The target is a nicotinamidase-related amidase from Pseudobutyrivibrio.

Target sequence: MKILLVIDVQQRYLKNYKPDLVERVNNRIAEAIKKDIPVVYVRNTGRSGNDDNFDLAESLLIESDCVFKKRLPSAFSNADFEPFLNKMNVDTINVVGVDGRCCVSRTVMDALDRGYGVHLLMDAIEAHNDKFYYTELKTMEQNGAVAHMKLEKM

Starting minibinder: QRLLTVEELERRAQILMADGDANPDQFEELLDAIQERIVYIRSRGGRSRRARAEQYRLDYAMFDILQHMN

All structures and binding effects here are computational predictions, not lab measurements.

## Variant 1: N70D

The binder's last residue, N70, rests against the target's Y13. In terms of predicted binding, swapping it for aspartate is a step backward from the starting design, which stays the parent. D70 keeps the Y13 contact and adds a salt bridge to the target's K15, so the contacts don't explain the loss. Possibly the new charge costs more to shield from water than the bridge repays.

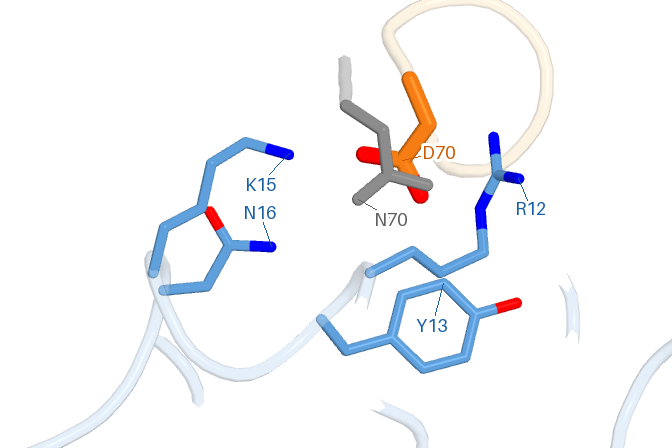
N70D beside target R12, Y13, K15 and N16, with the old side chain gray, the new one orange and target residues blue. Dashes in these pictures mark polar contacts in a single prediction; the text goes by what most predictions agree on, which may be fewer bonds.

## Variant 2: R52K

R52, on the binder's helix 3, only grazes the target's D113. In the R52K variant, the modelled bond with the target is about as strong as in the parent. The lysine finds no lasting partner, but there was probably little to lose. The parent stays.

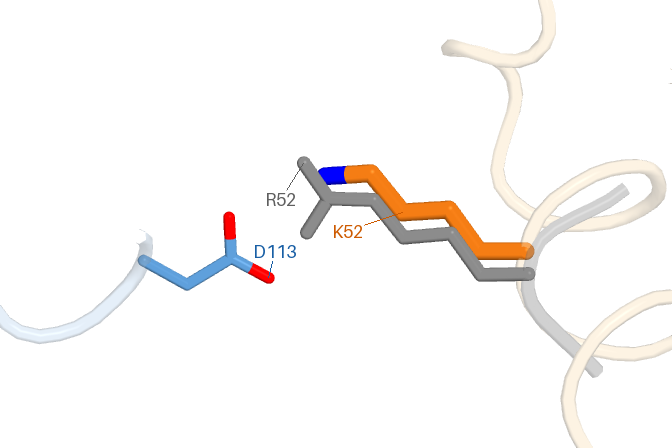
R52K near target D113.

## Variant 3: Q35F

On the binder's helix 2, Q35 lies against the target's F132 and hydrogen-bonds to its E136. Predicted affinity goes up with Q35F, and this becomes the parent.

The new ring touches target R101, F132 and E136. The glutamine's hydrogen bond is gone, as are those from binder E28 to target H128 and N129. A broad ring against an aromatic neighbor and the greasy stems of charged side chains likely outweighs these losses.

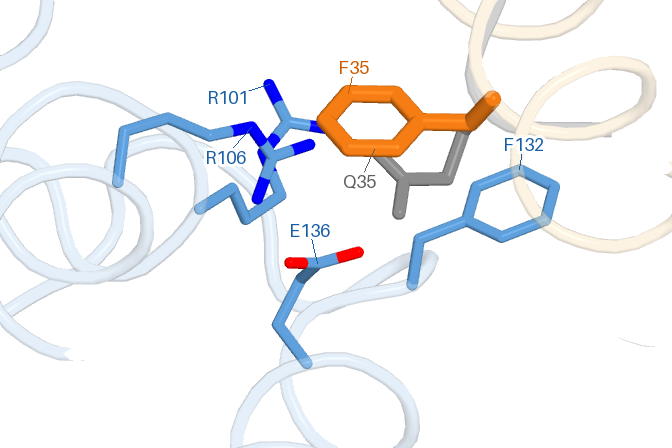
Q35F among target R101, R106, F132 and E136.

## Variant 4: Y56R

Y56, on binder helix 3, touched the target's L72 in the starting design but has no stable contact in this parent. Evaluating Y56R suggests better binding, so it is carried forward.

The arginine has no consistent partner either, although binder Y60 now reaches target P73. The contacts leave the gain largely unexplained, though attraction to the target's nearby D110 may help.

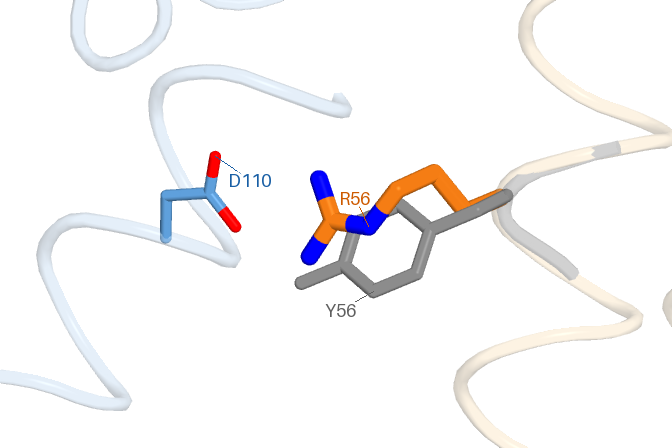
Y56R near target D110.

## Variant 5: M62I

M62, on binder helix 3, leans on the target's C102. With M62I in place, predicted binding stays level, and the parent is kept. Isoleucine makes the same contact, suggesting that this spot accepts either a flexible or a branched hydrophobic side chain.

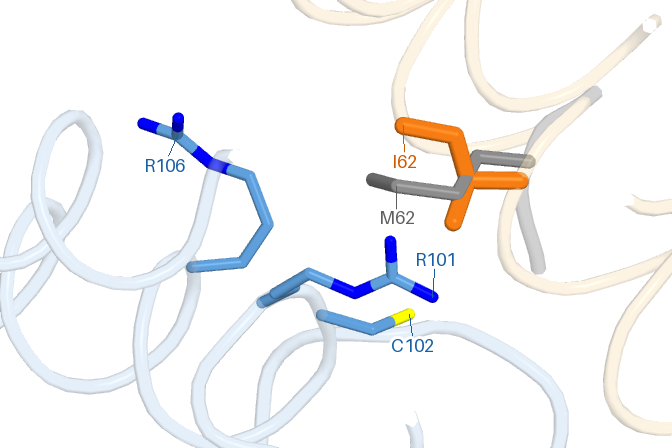
M62I beside target R101, C102 and R106.

## Variant 6: E28Q, Q55D and N70S

Binder E28, on helix 2, hydrogen-bonds to target H128, while Q55, on helix 3, brushes target R106. At the binder's tip, N70 touches target Y13 and hydrogen-bonds to N16. The computed effect of these three swaps is strongly unfavorable, and they are dropped.

The variant cannot be placed reliably on the target, so there are no new contacts to interpret and no single swap to blame.

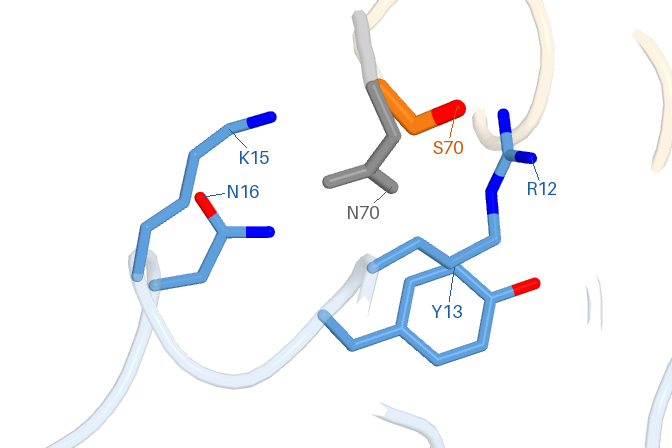
N70S with target R12, Y13, K15 and N16.

## Variant 7: F63I

F63, on binder helix 3, nestles among the target's N44, R71, L72, P73, C102 and C103. For predicted binding, F63I is a large step backward, and the parent stands.

Isoleucine only skims N44, R71 and C103. Binder Y60 also loses target P73, and binder Q67 its hydrogen bond to target Y13. New contacts from binder R52, Q55 and D59 don't compensate. Hydrophobicity alone seems insufficient here: the pocket likely needs the reach and flat face of a ring.

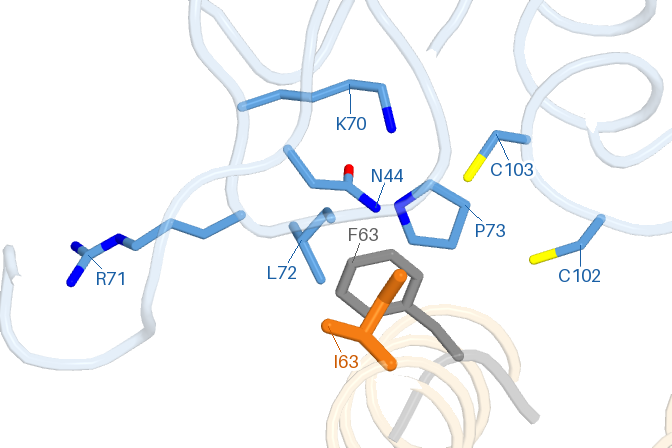
F63I among target N44, K70, R71, L72, P73, C102 and C103.

## Variant 8: L31F, F35Y and D59S

On binder helix 2, L31 grazes target R101, and F35 sits against R101, F132 and E136. On helix 3, D59 forms a salt bridge with target R106. In this variant, the modelled bond is about as strong as in the parent, which is retained.

F31 now meets target R101 and H128, while Y35 touches F132 and T135 and hydrogen-bonds to E136. S59 still touches R106 but cannot form the salt bridge, and binder M62 slips off target C102. Gains and losses may cancel, though the swaps can't be judged separately.

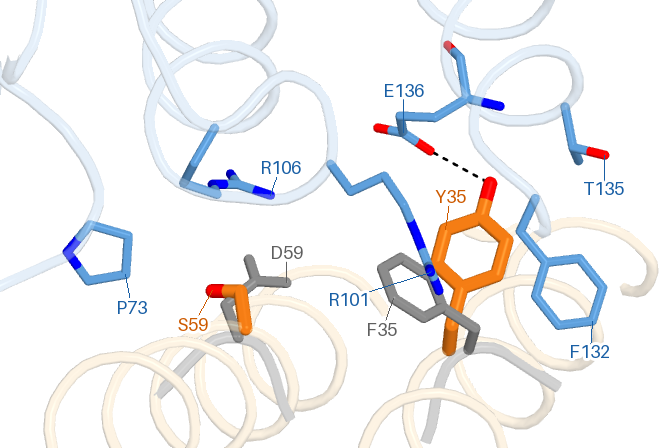
F35Y and D59S with target P73, R101, R106, F132, T135 and E136.

## Variant 9: D32F, E36F and N70L

Binder D32 and E36, on helix 2, both touch target F132, and D32 forms a salt bridge with K131. The terminal N70 contacts target Y13 and N16. Predicted affinity drops sharply with these swaps, so none is kept.

The binder shifts on the target. F32 lands on target F132, T135 and E136 without the salt bridge, F36 finds no partner, and L70 moves to K15, N16 and H128. Binder F35 loses target R101, and F63 loses C102. Replacing polar residues with greasy ones plausibly disturbs a fit that already worked.

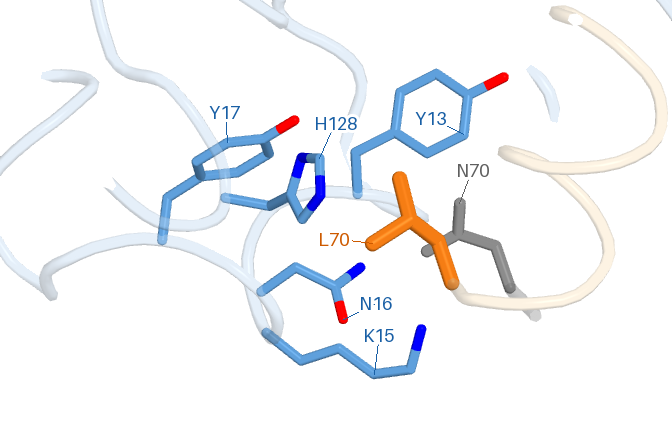
N70L with target Y13, K15, N16, Y17 and H128.

## Variant 10: I41V and L66Y

I41, on binder helix 2, makes no lasting contact with the target. L66, on helix 3, touches target C102. The computation suggests better binding for this pair, and both swaps enter the parent.

V41 stays out of the interface. Y66 keeps C102, extends to target D99 and H128, and hydrogen-bonds to R101 and H128. A ring tipped with a hydroxyl suits this partly polar patch, making tyrosine the likelier contributor, although neither swap is tested alone.

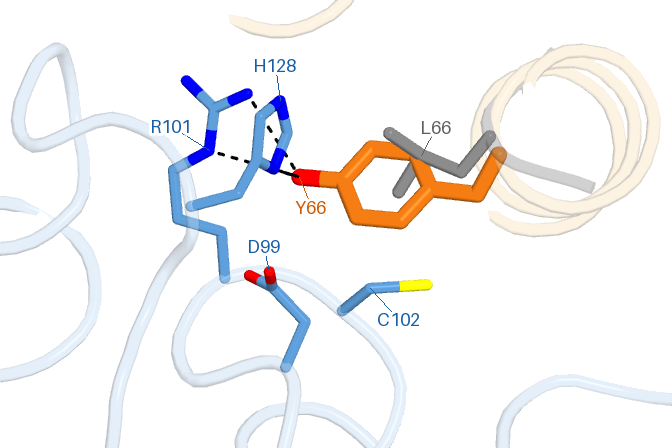
L66Y among target D99, R101, C102 and H128.

## Variant 11: R44Q

R44, on binder helix 2, has no regular partner on the target. With R44Q in place, expected binding holds level, and the parent is unchanged. The glutamine is equally uninvolved, which probably explains the tolerance. Binder Y66 loses its hydrogen bond to target H128 at no evident cost.

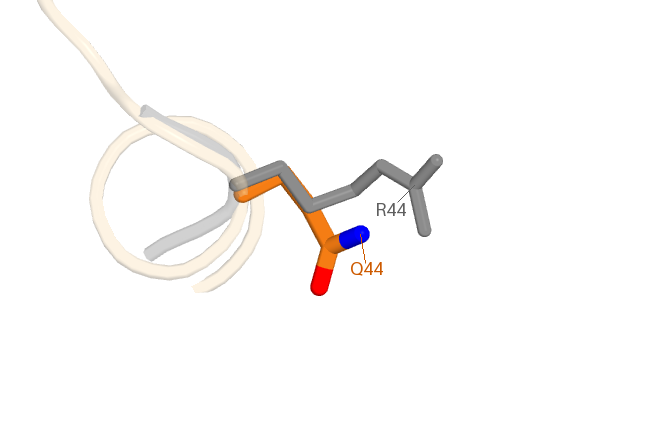
R44Q, with no target residue close enough to draw.

## Variant 12: F35Q, R56Y and Y66L

These swaps restore the starting residues. In the parent, F35 covers target R101, F132 and E136, R56 has no fixed partner, and Y66 engages target D99, R101, C102 and H128. The predicted effect is strongly unfavorable, so the parent stays.

Q35 regains its hydrogen bond to E136 but loses R101, Y56 brushes target L72, and L66 holds only C102. This supports the earlier gains as a group. V41 is still present, so it seems unable to sustain them by itself.

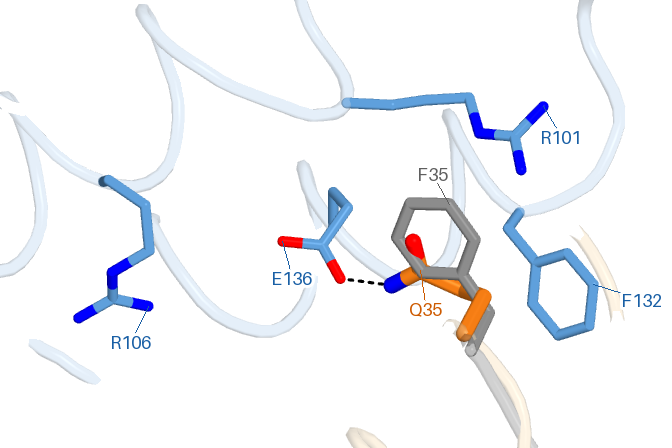
F35Q among target R101, R106, F132 and E136.

## Variant 13: P24E

P24, early in binder helix 2, sits clear of the target. In terms of predicted binding, P24E is neither a gain nor a loss, and it is not adopted. The glutamate also stays clear, likely too far away to matter. Elsewhere, binder R47 gains a salt bridge to target D113, while Y66 lets go of target H128.

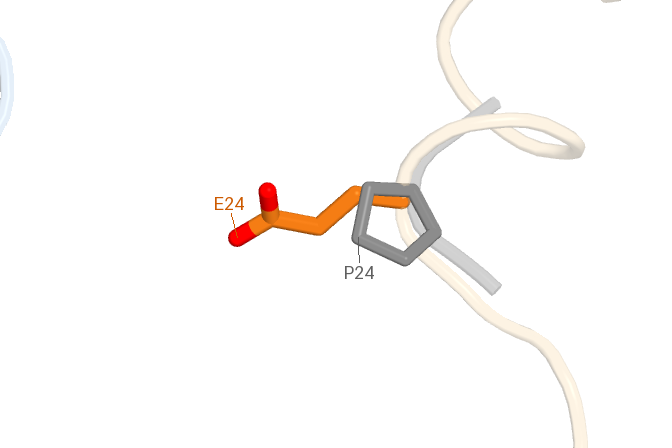
P24E, with no target residue near enough to show.

## Variant 14: Q67N

Q67, late in binder helix 3, touches target N44 and hydrogen-bonds to Y13 and the backbone of T45. In the Q67N variant, the modelled bond is weaker, and the parent is kept.

Asparagine holds on to Y13 alone. It offers the same amide on a chain one carbon shorter, so the likely problem is reach. Binder E36 and Y66 also lose touch with target F132 and H128, respectively.

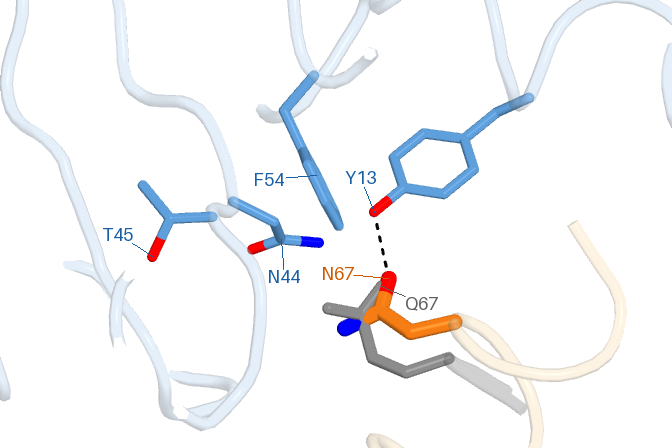
Q67N beside target Y13, N44, T45 and F54.

## Variant 15: R42L, M62W and Y66T

R42, on binder helix 2, forms a salt bridge with target E136 and touches T139, though it sits near the like-charged R106. On helix 3, M62 meets target C102, and Y66 spans D99, R101, C102 and H128. Predicted affinity falls steeply, and all three swaps are discarded.

W62 still touches C102, but L42 and T66 no longer engage the target. Binder E28, D32 and F35 shed contacts too. Losing the salt bridge and the tyrosine's network probably matters, but the blame can't be divided.

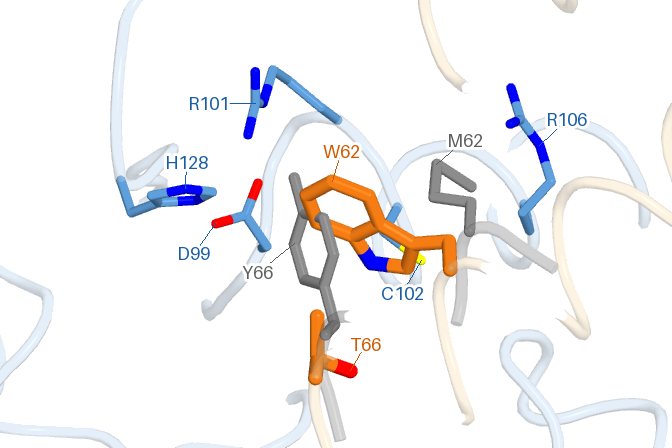
Y66T and M62W with target D99, R101, C102, R106 and H128.

## Variant 16: I38K, R47K and Y60N

Binder I38, on helix 2, grazes target R106 and E136, and R47, in the following loop, brushes target N143. Y60, on helix 3, lies against target L72 and P73. Evaluating these swaps suggests better binding, and the variant becomes the parent.

K38 forms a salt bridge with E136, K47 still brushes N143, and N60 retains only light contact with L72 and P73. Binder R56 now pairs with target D110, though it also nears the positive R106, while binder R42 is no longer close to that arginine. Better charge pairing may outweigh the lost packing, but no swap is isolated.

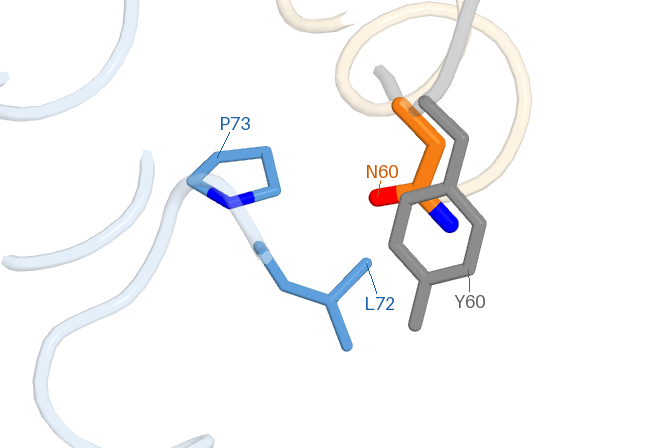
Y60N beside target L72 and P73.

## What the target wants

Variant 16 is the best design overall, predicted to bind far better than the start. It carries Q35F, I38K, I41V, R47K, Y56R, Y60N and L66Y.

Final sequence: QRLLTVEELERRAQILMADGDANPDQFEELLDAIFERKVYVRSRGGKSRRARAEQRRLDNAMFDIYQHMN

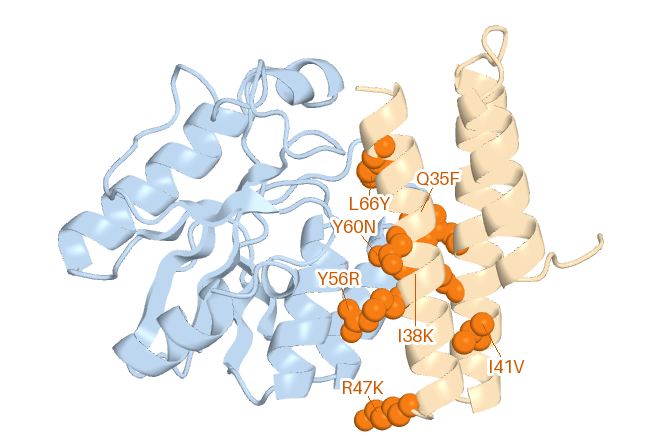
The final complex, with the target pale blue, the binder pale orange and side chains that differ from the start as orange spheres.

The predictions favor aromatic side chains at three binder positions: F63 in the pocket around target L72, P73 and C103, F35 against target F132, and probably Y66, whose ring and hydroxyl suit the patch around target R101 and H128. Binder position 67 does better with glutamine's reach toward the target's T45 backbone, and position 70 with asparagine than aspartate.

Charge pairs surround these anchors. Arginine is favored over tyrosine at binder position 56, near target D110. The best design also sets K38 and R42 against target E136, D32 against K131, and D59 against R106, though none of these is tested alone. Position 62 accepts methionine or isoleucine, and positions 24, 44 and 52 tolerate the swaps tried.

The predictions argue against shrinking binder residues 63 or 67 and, less specifically, against combinations that remove Y66 or trade polar contacts at 32, 36, 42 and 70 for hydrophobic ones.